The starting design was a 72-residue minibinder, two helices preceded by an N-terminal loop, set against the secretion system C-terminal sorting domain-containing protein of Flavobacterium aurantiibacter. Its helices lay across the target's strands and adjoining loops, with the N-terminal loop alongside. Every structure and every effect on binding described here was computed rather than measured.

Target sequence: MRFQAENLSTTEVFSNESVLVKKSENLLKVQSELHEITTVEIFDIQGRLIDKKRGLNAREVTFSLSNITQVLLVKVTSNTGATATKKMIW

Starting binder sequence: SSGDEDFEADWSPENLAKIIRVGEDVLAELKERKKNTKSKKEIKKLNKKIKAVRKQLKATRKLYAAAVAAAG

From the first helix, I19, V22 and V26 covered a nonpolar patch formed by target I45, V71 and L73, and D25 made a salt bridge with target K87. The second helix ran from target T69 to Q46, with its Q56 and T60 hydrogen bonded to the backbone of target V71 and I45, respectively. In the binder's loop, F7 rested against target F43 and G47.

The first mutant, W11Q, replaced a loop tryptophan that lay against target G47. This replacement within the binding region was predicted to favor binding. The binder settled into a different position, and Q11 formed a hydrogen bond to the backbone of target Q46. A loop with exposed peptide groups probably suited a well-placed amide better than a bulky ring. This mutant became the running best.

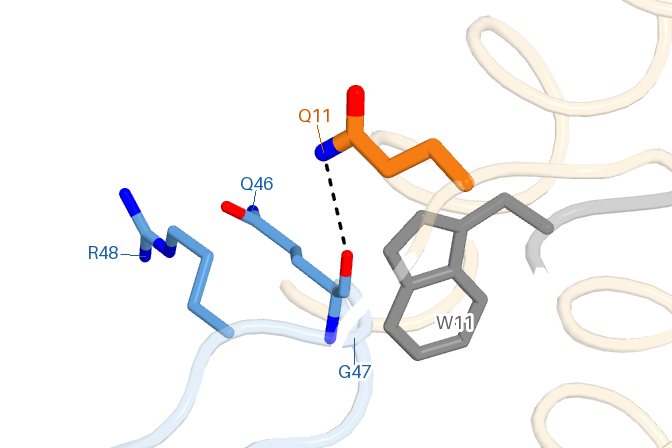
W11Q beside target Q46, G47 and R48, with the old side chain in gray, the new one in orange and target residues in blue. Only one of the repeated predictions is pictured each time, with dashes for its possible hydrogen bonds; the text follows the consensus of the predictions, so the two can differ.

S2N altered a serine near the binder's N-terminus that had no lasting contact with the target. Our calculations indicated that it was neutral toward complex formation. The asparagine found no partner either, so this was apparently an exchange of small polar groups in solvent, and it was not kept.

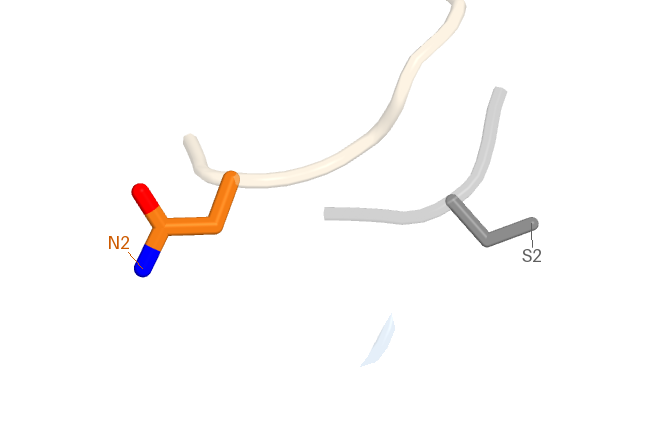
S2N, with the old binder overlaid on the new pose and no target residue near enough to draw.

E5D shortened an acidic loop residue that only grazed target T85. In terms of predicted binding, it was neither a gain nor a loss relative to the running best. The aspartate brushed target K75, T83 and T85. With the charge preserved and the contacts so faint, length seemed to matter little, and E5 stayed.

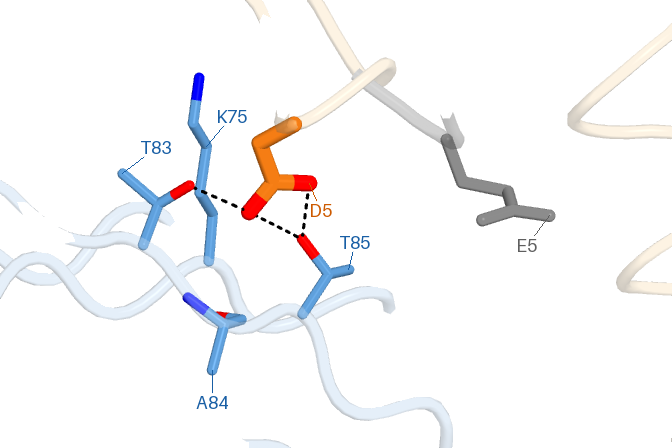
E5D near target K75, T83, A84 and T85, with the old binder overlaid on the new pose.

D10N+K58R combined a replacement in the loop, where D10 lightly touched target G47, with one in the second helix, where K58 had no regular partner. Here the pair raised predicted binding. The binder repositioned, but neither new side chain held a contact, so the interface offered no direct explanation. Removing a negative charge may have changed how the loop lay, though the gain could not be assigned to either replacement. Both were carried forward with W11Q.

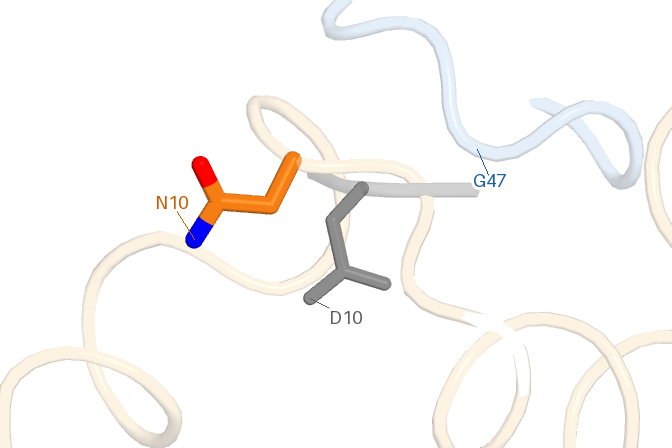
D10N next to target G47.

L57N put an amide in place of a second-helix leucine that sat against target I45. It was predicted to be highly unfavorable for binding. No reliable placement of the binder emerged. Most likely a polar group was costly against the isoleucine, and asparagine, a poor helix former, may also have weakened the helix. The leucine was retained.

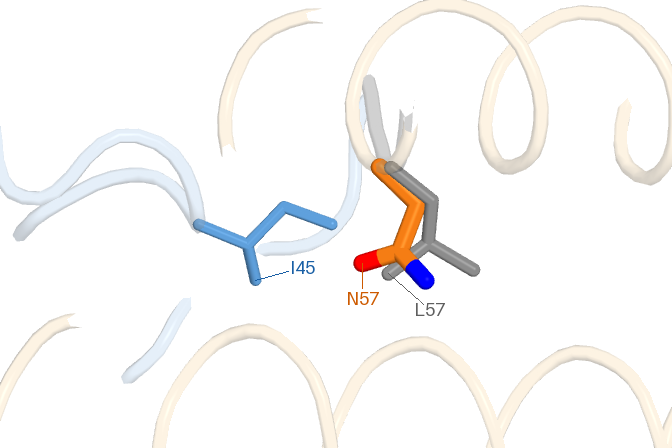
L57N near target I45, with the mutant overlaid on the earlier design's pose.

E5K reversed the charge of a loop residue that by then had no consistent target contact. The replacement was computed to disfavor binding. The lysine also made no contact, but the binder moved, bringing its F7 against target R48 and its N10 against target F43 and G47. Since aspartate had been tolerated, this position may have preferred a negative charge near basic target residues such as K75. The running best was unchanged.

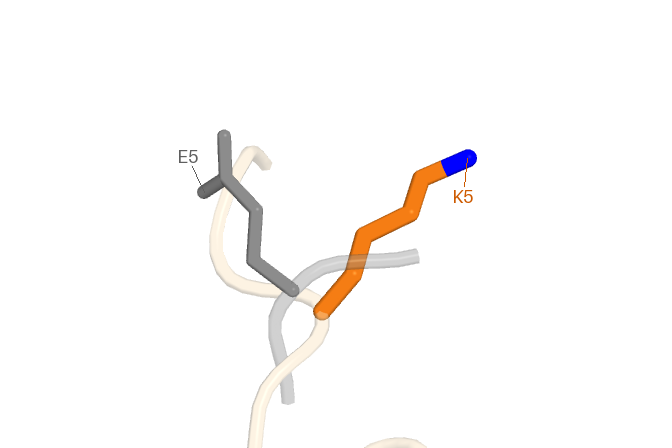
E5K, with the old binder overlaid on the new pose and no target residue within drawing range.

K49R exchanged a second-helix lysine that leaned on target I89 in the running best. Our calculations indicated that it was neutral toward complex formation. Arginine kept the same contact, presumably because both residues offer a long aliphatic stem with a positive tip that can remain in water. The lysine stayed.

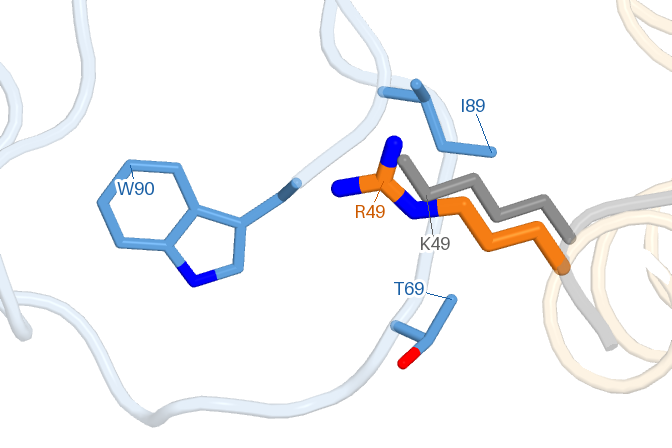
K49R with target T69, I89 and W90.

Q56N removed one methylene from a binder glutamine that touched target I45, Q70 and V71 and hydrogen bonded to the V71 backbone. In terms of predicted binding, it was a large step backward from the running best. N56 still touched target I45 but bonded to target Q46 instead, and as the binder shifted, its L57 and T60 came away from I45. The shorter amide apparently could not reach the strand while keeping the helix seated. It was discarded.

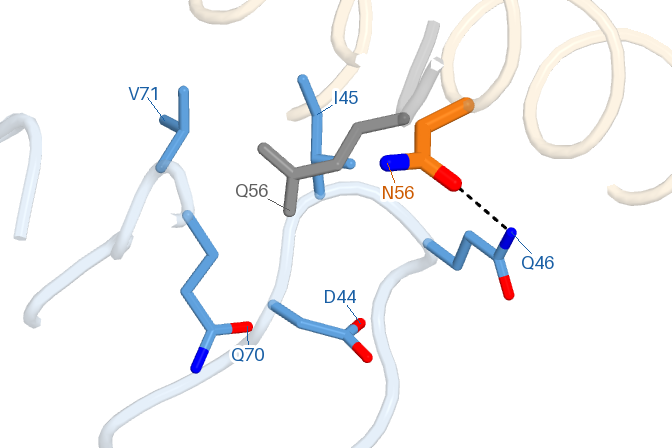
Q56N among target D44, I45, Q46, Q70 and V71.

E8T+Q56S changed that same glutamine, with its backbone bond to target V71, along with a loop glutamate that skimmed target F43. Here the pair sharply lowered predicted binding. T8 had no stable contact, S56 scarcely reached target I45, and the displaced binder again lost the contacts of L57 and T60 with I45. The resemblance to Q56N suggested that shortening position 56 was the main problem, although E8T was never tested alone. Neither was kept.

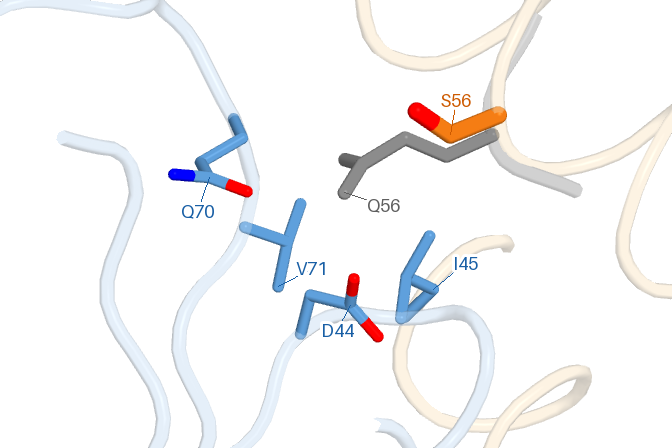
Q56S with target D44, I45, Q70 and V71.

A9T enlarged a loop alanine that was in marginal contact with target G47. It was predicted to be very unfavorable for binding. The threonine held no contact, and the binder sat differently. So small a contact change did not account for the size of the loss, but a β-branched residue may have restricted the conformations open to the loop. A9 remained.

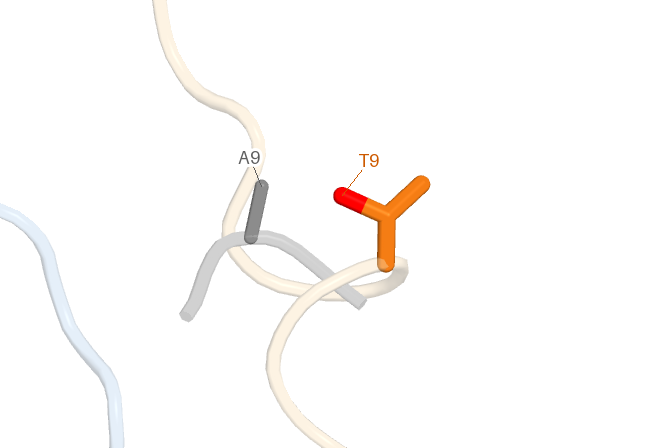
A9T, with the old binder overlaid on the new pose and no target residue close enough to show.

V26K introduced a charge in the first helix, where valine met target V71. This replacement within the binding region was predicted to strongly disfavor binding. The calculation gave no dependable arrangement of the complex. A long cation probably fitted poorly on this nonpolar spot, particularly with target K87 nearby, and the mutant was dropped.

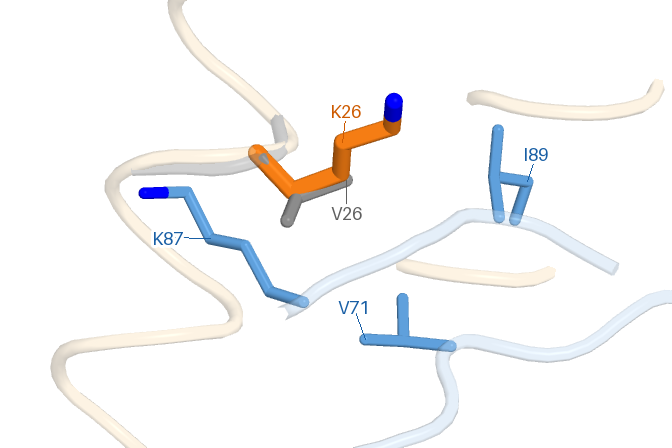
V26K near target V71, K87 and I89, with the mutant overlaid on the earlier design's pose.

K44A trimmed a lysine in the binder's second helix that did not engage the target. Our calculations indicated that it was neutral toward complex formation. The alanine was likewise out of contact, as would be expected for an exposed position able to take either helix-friendly residue. It was not adopted.

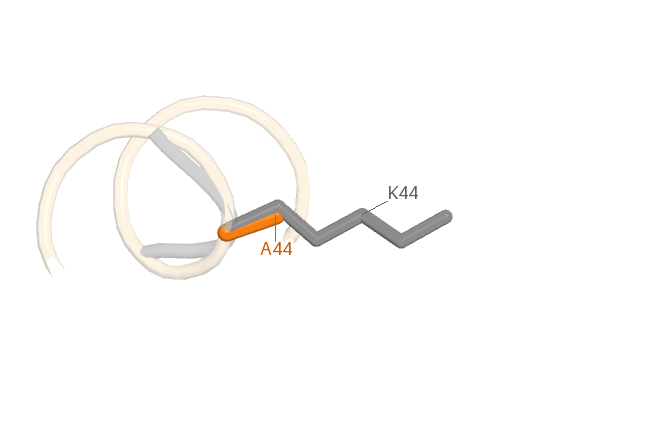
K44A, with the old binder overlaid on the new pose and no target residue near enough to appear.

K49V returned to the binder lysine resting on target I89. In terms of modelled binding, it was a major step backward from the running best. Valine still touched I89, and the binder's V26 and L30 joined it there, while farther along the second helix A59 lost target Q46. Extra nonpolar contact at one end may have come at the expense of the fit elsewhere. Given the tolerance for arginine, length, positive charge or helix propensity could each have mattered. K49 was retained.

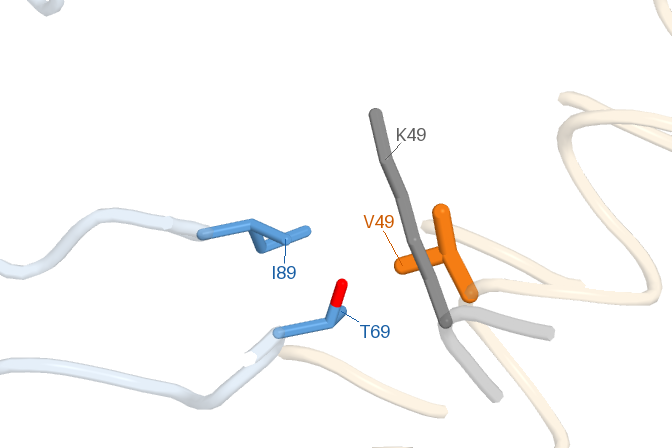
K49V beside target T69 and I89.

V26S placed a small hydroxyl group at the binder position covering target V71. Here the replacement lowered predicted binding. In the rearranged complex, the binder's S26 and L30 lay against target I89, its K49 left that residue, and its E29 formed a salt bridge with target K87. These new contacts did not seem to compensate for taking the valine off V71. Together with V26K, this pointed to a need for a compact nonpolar side chain, and V26 stayed.

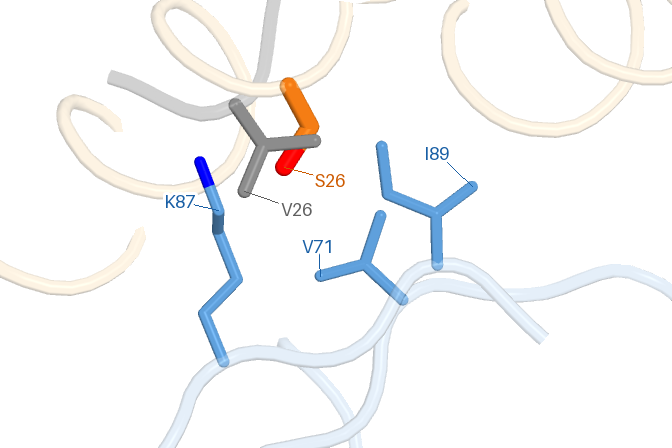
V26S with target V71, K87 and I89.

I19L moved the branch point of a first-helix side chain that contacted target F43, I45 and L73. It was predicted to be highly favorable for binding. Leucine kept I45 and L73 but gave up F43. The binder's V22 moved from target L73 to I45, and its T60 no longer pressed against I45. The benefit therefore seemed to come from a better fit rather than more contact, perhaps helped by leucine's greater preference for helices. I19L joined the three earlier replacements in the running best.

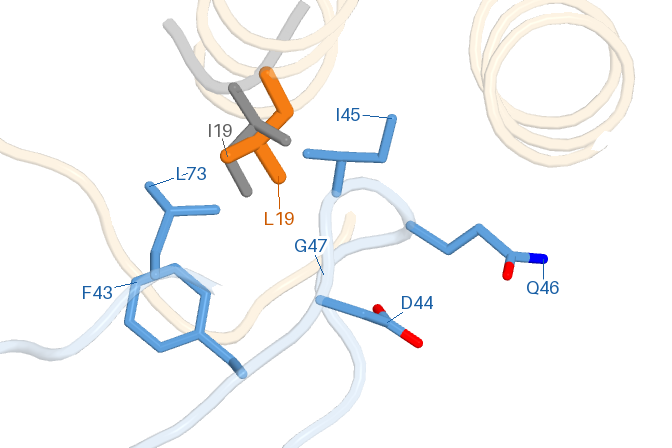
I19L among target F43, D44, I45, Q46, G47 and L73.

E8I+N10L made two loop positions hydrophobic. In the running best, E8 glanced off target F43 and K75, and N10 shared a backbone-to-backbone hydrogen bond with target G47. The double replacement was computed to disfavor binding. Neither new residue stayed in contact, and the binder shifted. Its V22 regained target L73, but D6 lost a salt bridge with target K75 and F7 left target F43 and L73. The polar residues may have supported the loop conformation that presented D6 and F7, though their roles could not be separated. Both were retained.

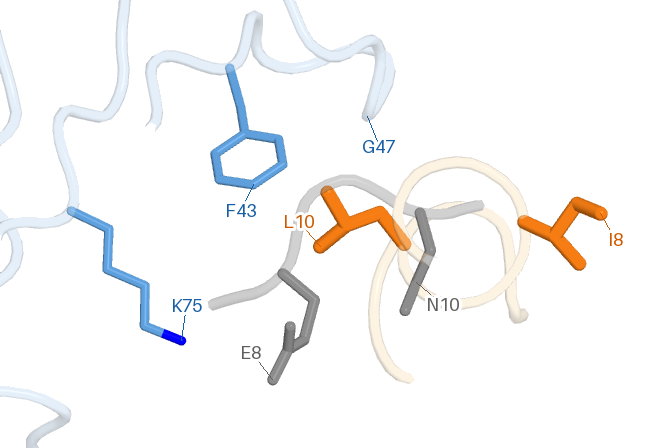
N10L and E8I near target F43, G47 and K75.

L19Y put an aromatic ring where the binder's leucine met target I45 and L73. Our calculations indicated that it disfavored complex formation. Tyrosine kept both contacts and extended to target Q46 and G47, and the binder's V22 picked up target L73. However, the binder's L57 lost target I45 and its A59 lost target Q46, suggesting that the ring crowded the second helix away from the target loop. L19 stayed.

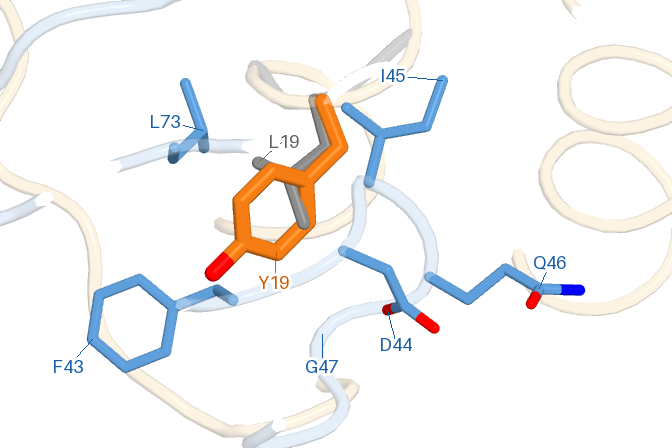
L19Y with target F43, D44, I45, Q46, G47 and L73, the old binder overlaid on the new pose.

G23S+A52V enlarged two small helix residues, a glycine that just reached target I45 and an alanine lying on target T69. In terms of predicted binding, the pair was a large step backward from the running best. Both positions kept their contacts, but the binder's V22 and L57 lost target I45, and its Q56 no longer nestled against target V71. Added bulk at one or both sites probably propped the helices off the surface. Neither replacement was carried forward.

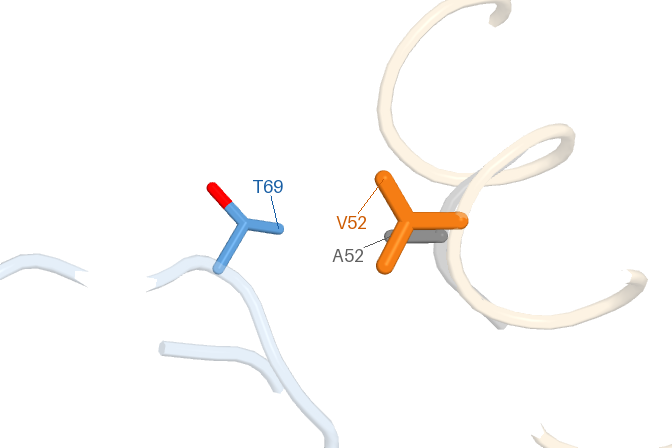
A52V against target T69.

Q11N shortened the loop glutamine that hydrogen bonded to the backbone of target Q46. Here the replacement lowered predicted binding. Asparagine merely grazed Q46, and the binder's L19 and V22 gained contacts with target Q46 and L73, respectively. In the loop, F7 lost both its backbone hydrogen bond to target K75 and its contact with target T85, and A9 left target L49. Glutamine's extra reach seemed to help hold the whole loop in place, and Q11 was kept.

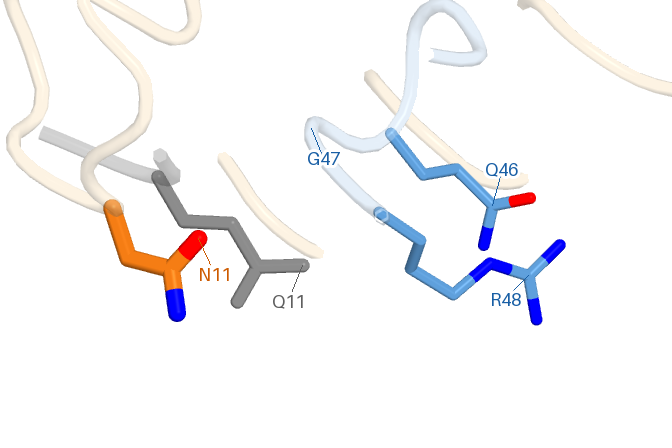
Q11N beside target Q46, G47 and R48.

The best design overall was thus D10N+W11Q+I19L+K58R. It was predicted to bind far better than the starting design, and its interface was modelled with confidence.

Final binder sequence: SSGDEDFEANQSPENLAKLIRVGEDVLAELKERKKNTKSKKEIKKLNKKIKAVRKQLRATRKLYAAAVAAAG

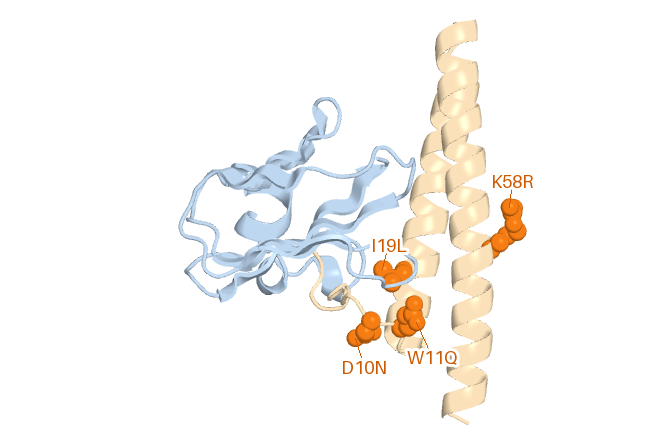
The final complex, with the target in pale blue, the binder in pale orange and side chains that differ from the start as orange spheres.

Taken together, the predictions favored a binder that covered target I45, V71 and L73 with moderately sized aliphatic side chains. Leucine did best of the residues tried at binder position 19, and the nonpolar V26 and L57 were preferred to polar or charged substitutes. Binder V22 and V53 completed this surface but were not varied. Around it, the calculations favored glutamines at binder positions 11 and 56, long enough to bond to the backbone of target Q46 and V71, and a long basic residue at 49 over target I89. In the final model the binder's loop added further anchors, with D6 pairing with target K75, F7 lying on target F43, L73 and T85, and N10 bonding through its backbone to target G47.

The predictions argued against shortening either glutamine, or placing tyrosine at binder position 19, valine at 49, threonine at 9 or lysine at 5. They also disfavored enlarging binder positions 23 and 52 together, or making 8 and 10 both hydrophobic, while the replacements tried at 2 and 44 made little difference. New contacts were no guarantee of a predicted gain, and the favored designs kept both helices seated on the nonpolar patch while polar groups reached the target's exposed backbone.